# Nanobody substitutions against ribosome-binding factor A

The target was ribosome-binding factor A from Candidatus Coatesbacteria.

Target sequence: MTEEDALRIRKIESLIQDEVSMILETKISDEKIGMVTITRVKMTKDLKFANVYFTALGSEEERESSLKALTRASSRIQRFLGDNIRLKYTPVLRFFRDKGAESGFRVINILNDLRRKGRL

Starting nanobody, numbered sequentially: EVQLQESGGGLVQAGGSLRLSCAASGSISRYFLGGWYRQAPGKQREVVAVILRSGSTEYVDSVKGRFTISRDNAKNTVYLQMNSLKPEDTAVYYCNVIRNLRGLEVEWGKGTLVTVSS

A model of the two together, with the target as the first chain:
């Protein structure tokens, strides 16, 4: 893999992260997803899959409920993603909890961030 | 969509207690998050306490040990028990419920004034 190919893939990963975040904010109303933040995206080398990592607000039970709900919605999210990005093939989305990011995740911090952005 | 009304504010001396109520016009059991916020004169509105649907709670450091947030889904009400009140707690207190931050499904109350005299 050339350095140019790696840079292009990282740009695609960043684009997918932004678009999936927007789709979850504007197009998906499933309350069982809860409040989630997409933390990173990692494409497979064949570009057929995008591994989407997230944190969720709440208890362990709520975080697992969010994972199950995102997984059930994955095809719908993929369709919206395909409408918004110009790739030859839209990758299949697979959702994973970002366990490394969960320990520092406080609801109050998320609310303060939303307030500063004028969204709350 | 529900409408919220706060009550229980008023004038109290330092060291006193108040219980704020945030009554909803309909069911709040499906709302992911309930919260209490306050806005002191000349300051921005700030979060005070939150309660998740699971019952988990979080508090800003300045009120930990003094304030307790709770909710009663059967009564469609979110409460804030405020003990050991200080003059710096003086503010208009607002409640909200948040169903879906992704679509910004947030309902706010109109606020209730709490004044703590020294």
């Amino acid at each position: 893999m050339t350095e140019e190919d790696a840079l292009r893939i990282r740009k695609i990963e960043s684009l997918i992260q932004d678009e999936v975040s927007m789709i979850l904010e504007t197009k998906i109303s499933d309350e069982k997803i809860g409040m989630v933040t997409i933390t990173r995206v990692k494409m497979t080398k064949d570009l057929k899959f995008a591994n989407v990592y997230f944190t969720a607000l709440g208890s362990e039970e709520e975080r697992e409920s969010s994972l199950k709900a995102l997984t059930r919605a994955s095809s719908r999210i993929q369709r919206f993603l395909g409408d918004n990005i110009r790739l030859k093939y839209t990758p299949v989305l697979r959702f994973f909890r970002d366990k490394g990011a969960e320990s520092g995740f406080r609801v109050i911090n998320i609310l303060n961030d939303l307030r500063r952005k004028g969204r709350l | 969509e529900v409408q919220l009304q706060e009550s229980g504010g008023g004038l109290v001396q330092a060291g006193g207690s108040l219980r704020l109520s945030c009554a909803a016009s309909g069911s709040i059991s499906r709302y992911f998050l309930g919260g209490w916020y306050r806005q002191a004169p000349g300051k921005q509105r700030e979060v005070v306490a939150v309660i998740l649907r699971s019952g988990s709670t979080e508090y800003v450091d300045s009120v930990k040990g003094r304030f307790t947030i709770s909710r009663d889904n059967a009564k469609n009400t979110v409460y804030l028990q405020m003990n050991s009140l200080k003059p710096e707690d003086t503010a208009v207190y607002y409640c909200n419920v948040i169903r879906n931050l992704r679509g910004l499904e947030v309902e706010w109350g109109k606020g209730t004034l709490v004044t703590v005299s020294s």

All structures, gains, losses and neutral results here were computed rather than measured.

## CDR3 and the target's Leu24–Gly34 stretch

Trial 1, N100R+L101H in CDR3, ranked higher than the start and became the running best. Asn100 had only grazed target Ser29, whereas Arg100 hydrogen-bonded to the backbone of target Leu24 and Gly34 and packed against Ser29, Asp30 and Ile33. His101 gave up leucine's packing on target Met35 and Leu114, while binder residues 102–104 gained backbone hydrogen bonds.

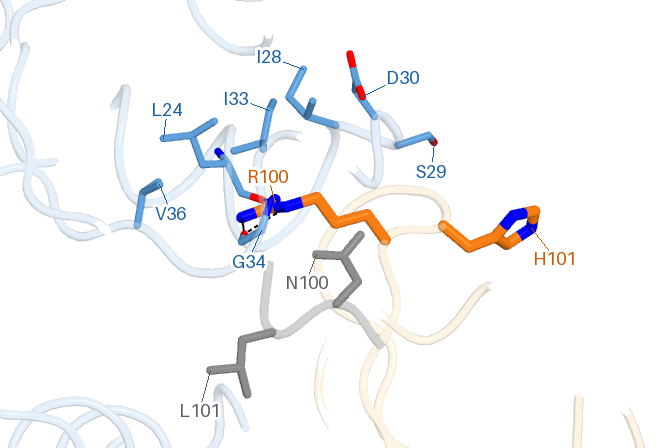
N100R+L101H near target Leu24, Ser29, Asp30, Ile33 and Gly34, with old side chains gray, new ones orange and target residues blue. In every panel, a dashed line is a polar contact in that particular model; the text follows the consensus of the predictions, so the two can differ.

Trial 2, R100G, gave weaker predicted binding. Glycine lost arginine's hydrogen bonds and packing, merely brushing target Glu31 and Gly34. This suggested that the site suited a long hydrogen-bond donor.

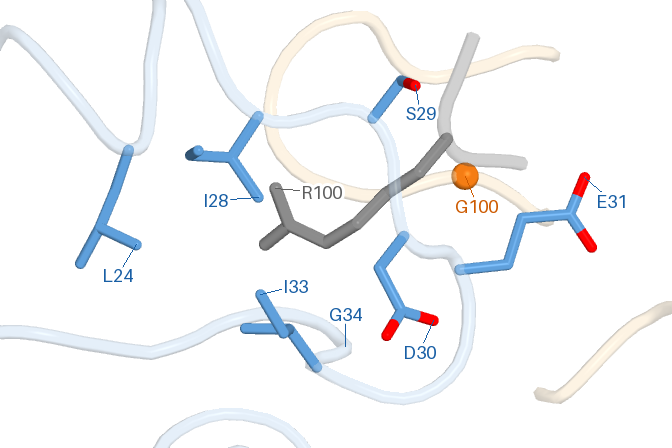
R100G near target Leu24, Asp30, Glu31 and Gly34.

Trial 3 combined Y59R+G103W, in CDR2 and CDR3, and ranked lower. Arg59 gained a backbone hydrogen bond to target Arg106, where tyrosine had no steady contact. Trp103, however, lost glycine's main-chain bond to target Ile28 and hardly reached Glu25. Bulk may have disturbed the loop, though neither substitution was tested alone.

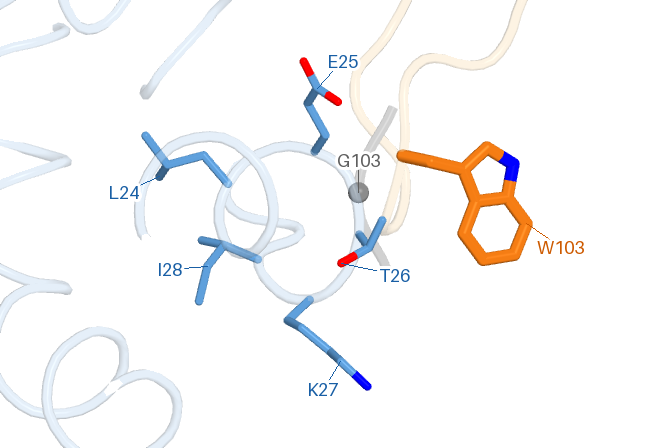
G103W near target Glu25, Lys27 and Ile28.

## The CDR2 and CDR3 contact surfaces

In trial 4, E58M in CDR2 was predicted to improve binding and joined the running best. Glu58 had rested on target Val107, while Met58 packed against target Leu57 and Gly104. A flexible, uncharged side chain probably suited this nonpolar patch better than a carboxylate.

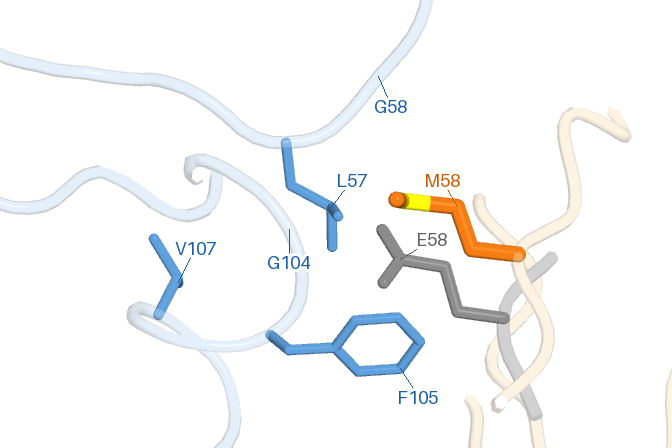
E58M near target Leu57, Gly104 and Val107.

Trial 5, R102V in CDR3, produced a large predicted loss. Arg102 had made a backbone hydrogen bond to target Ser29, and the variant could not be placed reliably. Valine's branching may have strained the loop, but no contacts were available to check this.

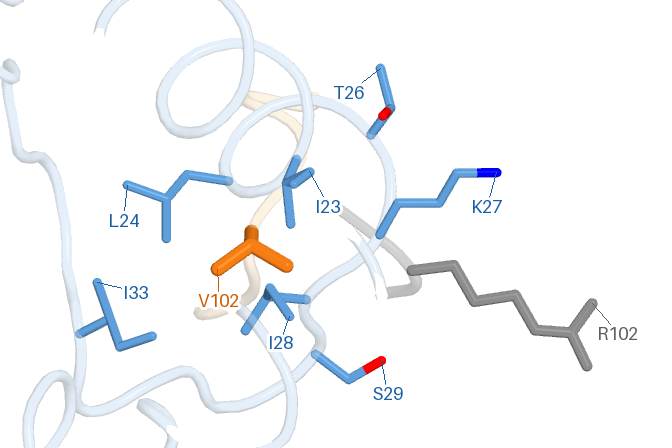
R102V laid onto the earlier pose, near target Leu24, Ile28 and Ser29.

With M58D+L104H in trial 6, predicted binding was much weaker. Asp58 traded methionine's packing for a salt bridge to target Arg106 and contacts with Ile108. In CDR3, His104 kept touching target Met35 but lost leucine's packing and main-chain bond with Glu25. Either substitution could have been responsible.

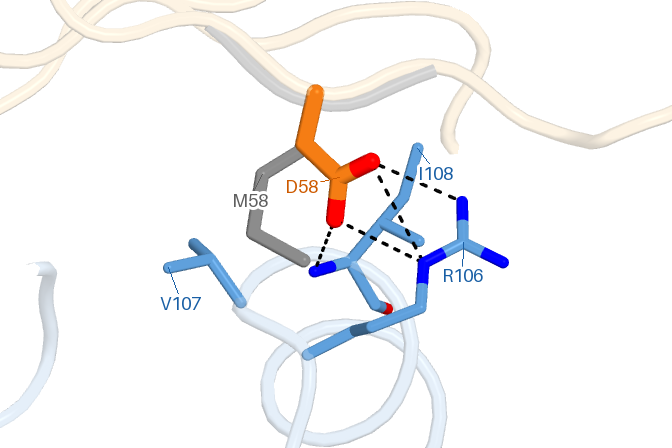
M58D near target Arg106, Val107 and Ile108, with the old binder laid onto the new pose.

Trial 7, L52Y in CDR2, left the ranking about the same and was not kept. Tyrosine extended leucine's packing on target Leu57 to Gly58 and Glu62, and hydrogen-bonded to the Leu57 backbone. The ring evidently fitted, but its extra contacts brought no clear benefit.

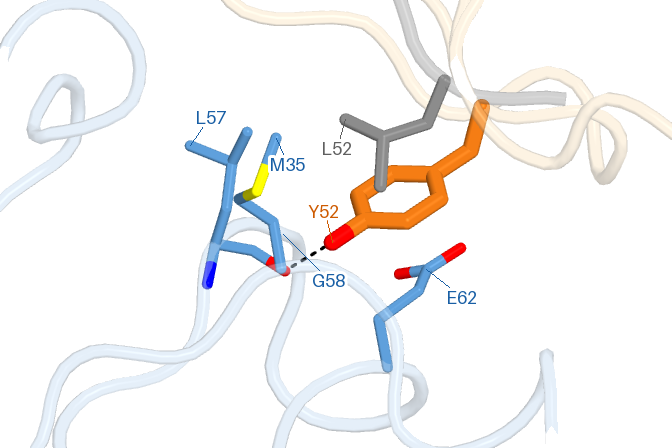
L52Y near target Leu57, Gly58 and Glu62.

In trial 8, V106K in CDR3 made little difference to predicted binding and was also left behind. Lysine retained valine's packing on target Leu120 and added packing and a hydrogen bond with Arg119. Bringing like charges together may have offset those additions.

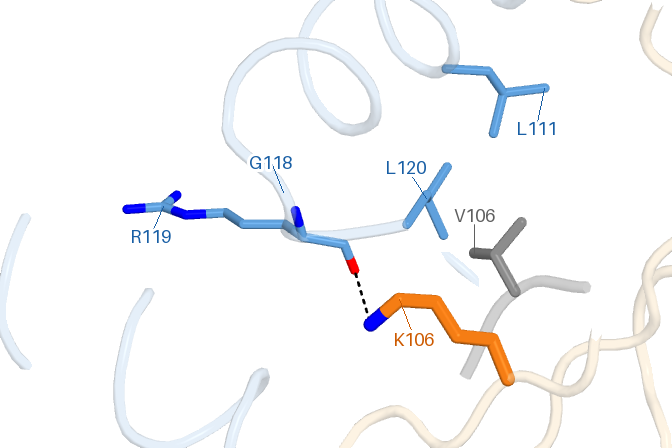
V106K near target Arg119 and Leu120.

## CDR1 and its neighboring loops

Trial 9 paired R30N+L52F, in CDR1 and CDR2, for a predicted gain and a new running best. Binder residue 30 only skimmed target Glu31 before and after. Phe52 spread beyond target Leu57 onto Gly58 and Glu62. Tyrosine had covered the same residues without a gain, so the contacts did not settle which substitution helped.

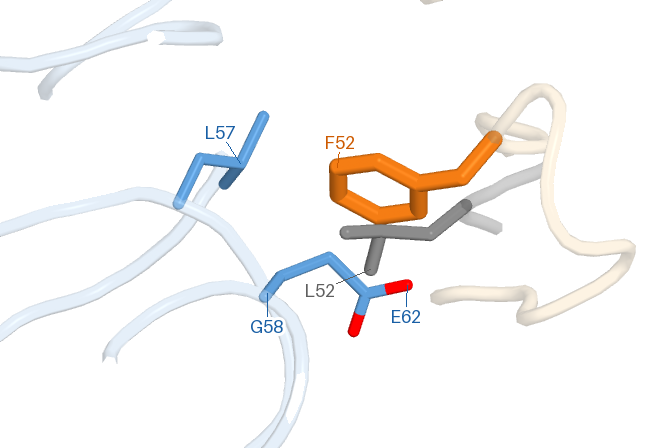
L52F near target Leu57, Gly58 and Glu62.

Trial 10, F32Y+H101R in CDR1 and CDR3, ranked lower. Tyr32 kept phenylalanine's packing on target Gly34 and Met35 but lost Glu31. Arg101, like histidine, remained marginal, just touching target Ser29 and Glu31. Packing on target Leu57 by binder Leu33 and Met58 also disappeared.

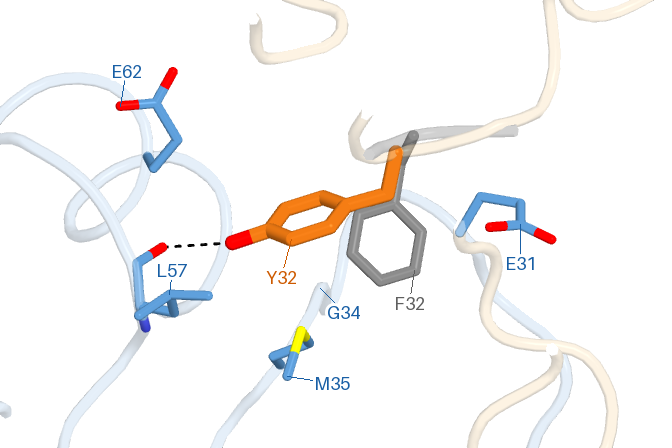
F32Y near target Glu31, Gly34 and Met35.

In trial 11, F32Y+M58D was predicted to impair binding severely. Tyr32 again lost target Glu31, though it hydrogen-bonded to the Met35 backbone. Asp58 abandoned target Leu57, Gly58 and Val107 for Arg106 and Ile108. Both aspartate variants had now fared badly, suggesting that the salt bridge was a poor replacement for methionine's nonpolar packing.

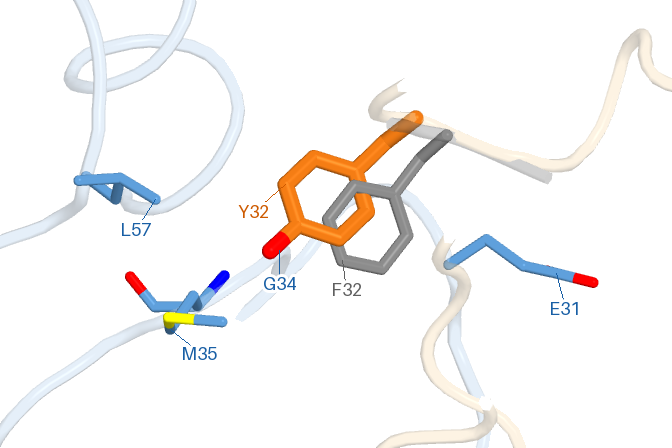
F32Y near target Glu31, Gly34, Met35 and Leu57.

Trial 12, R53G+L104Q in CDR2 and CDR3, ranked far lower. The binder shifted, and neither new residue held a steady contact. Arg53 had only grazed target Glu31, but Leu104 had packed on target Met35 and Leu114 and bonded to the Glu25 backbone. Losing that hydrophobic anchor was a plausible cause, as was a CDR2 loosened by glycine.

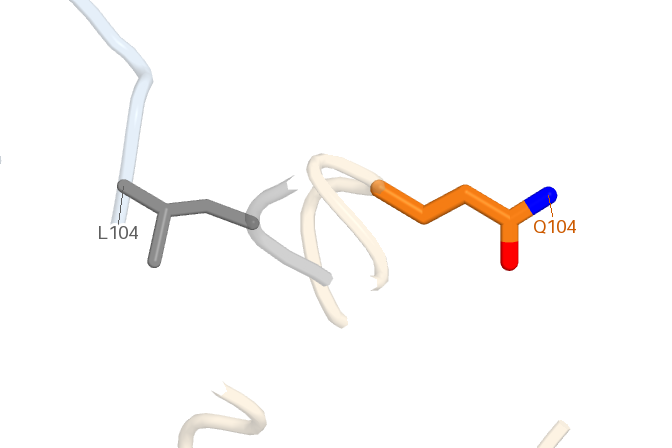
L104Q with the old binder laid onto the new pose and no target residue close enough to draw.

Trial 13, F32Y+R53L, gave stronger predicted binding and became the running best. This time Tyr32 preserved phenylalanine's packing on target Glu31, Gly34 and Met35 while adding hydrogen bonds to Glu31 and the Gly34 backbone. Leu53 stayed as peripheral as arginine. Since tyrosine had also appeared in two losing pairs, its value may have depended on the accompanying substitution.

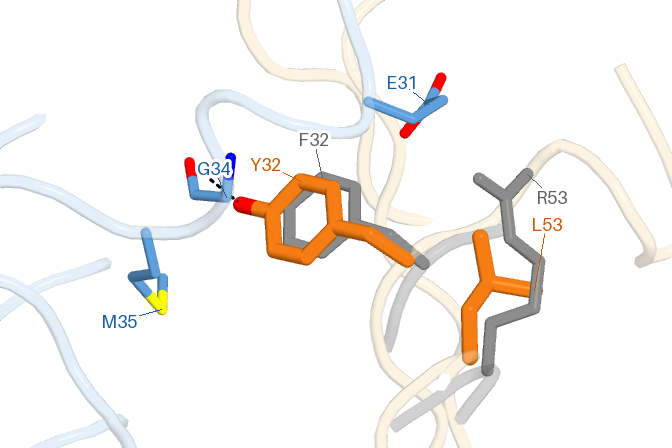
F32Y+R53L near target Glu31, Gly34 and Met35.

## Around target Glu62 and the Ile28–Asp30 loop

Trial 14, S54G+H101L in CDR2 and CDR3, brought a large predicted loss. Glycine removed serine's hydrogen bond to target Glu62. Leu101, like histidine, scarcely touched the target, but binder Arg102 lost its bond to target Ser29. Either lost bond could have mattered.

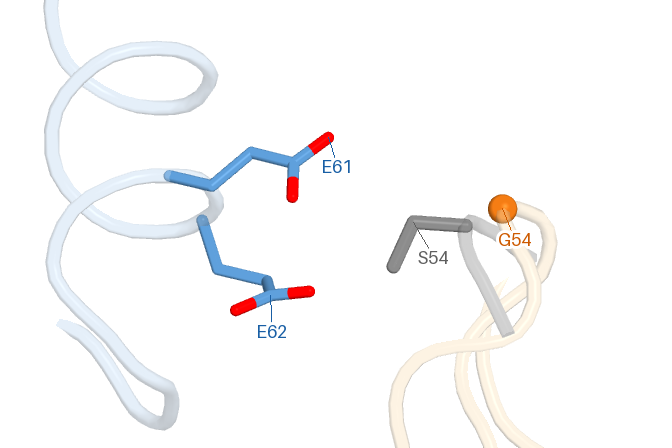
S54G near target Glu61 and Glu62.

In trial 15, S54D alone ranked far lower. No dependable pose emerged. Replacing a hydroxyl donor with a carboxylate beside target Glu61 and Glu62 probably introduced repulsion while removing the hydrogen bond that glycine had also lacked.

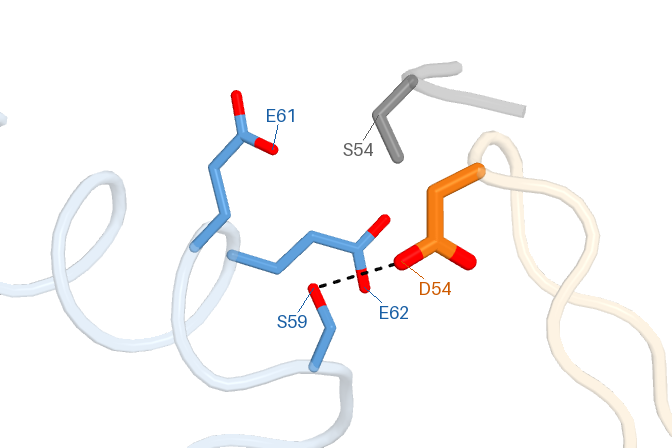
S54D near target Ser59, Glu61 and Glu62.

Trial 16, the reversion R100N, made predicted binding much weaker. Asparagine hydrogen-bonded to the backbone of target Asp30 and Gly34 but lost arginine's contacts with Leu24, Glu31 and Ile33. Together with the glycine result, this pointed to arginine's reach, and perhaps its charge near acidic residues.

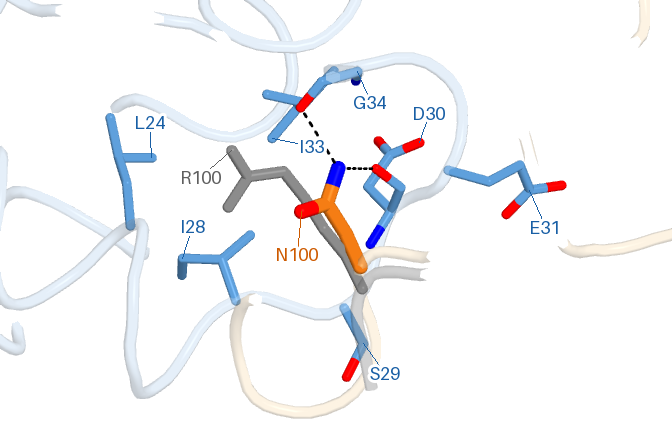
R100N near target Leu24, Asp30, Ile33 and Gly34.

For trial 17, Y31F+F52K in CDR1 and CDR2, the predicted loss was large. The variant had no trustworthy pose. Tyr31 had barely met target Glu31, whereas Phe52 had covered target Leu57, Gly58 and Glu62. That made lysine on the partly nonpolar patch the likelier, though unproven, cause.

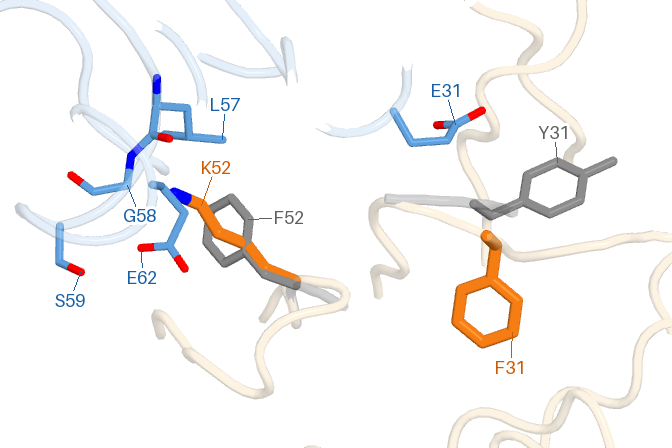
Y31F+F52K laid onto the earlier pose, near target Glu31, Leu57, Gly58 and Glu62.

Trial 18, L53S+G103P in CDR2 and CDR3, ranked far lower. Again the binder could not be positioned with confidence. Leu53 had only brushed target Glu31, but Gly103 had bonded to the Ile28 backbone. Proline lacks a backbone NH and restricts loop shape, so it was the stronger suspect.

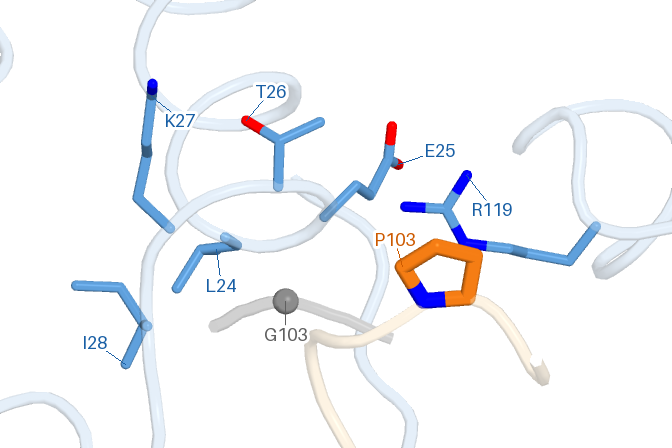
G103P laid onto the earlier pose, near target Glu25, Lys27 and Ile28.

## The interface as a whole

The best design came from trial 13 and carried R30N+F32Y+L52F+R53L+E58M+N100R+L101H. It ranked far higher than the start, with a confidently modelled interface.

Its sequence: EVQLQESGGGLVQAGGSLRLSCAASGSISNYYLGGWYRQAPGKQREVVAVIFLSGSTMYVDSVKGRFTISRDNAKNTVYLQMNSLKPEDTAVYYCNVIRRHRGLEVEWGKGTLVTVSS

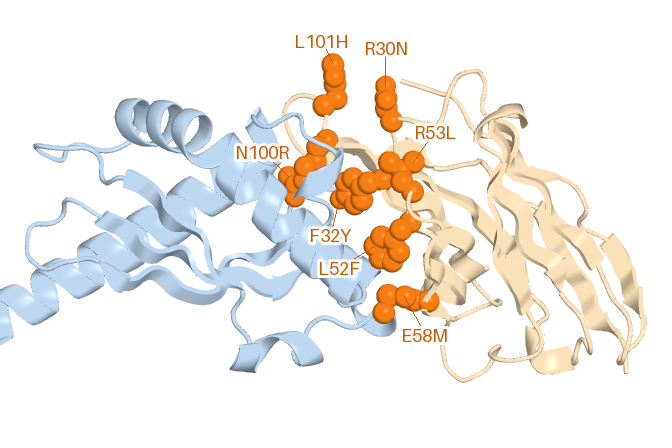
The final complex, with the target pale blue, the binder pale orange and side chains differing from the start as orange spheres.

The predictions favored a CDR3 hydrogen-bonded along the target's Leu24–Gly34 stretch, with a long, positive Arg100 and with Arg102, Gly103 and Leu104 supplying backbone bonds. In CDR2, they favored nonpolar Phe52 and Met58 over target Leu57 and Gly58, plus a small hydroxyl donor, Ser54, for target Glu62. Aromatic Tyr32 covered target Gly34 and Met35. Binder Tyr37, Val47, Val50 and Trp108 packed against the target's hydrophobic C-terminal helix, although they were never varied.

The predictions argued most directly against a short side chain at binder position 100, valine at 102 and aspartate at 54. Paired substitutions also cast doubt on an acid at 58, lysine at 52, tryptophan or proline at 103, and polar replacements at 104. Extra contacts alone, as with Tyr52 and Lys106, were not enough for a predicted gain.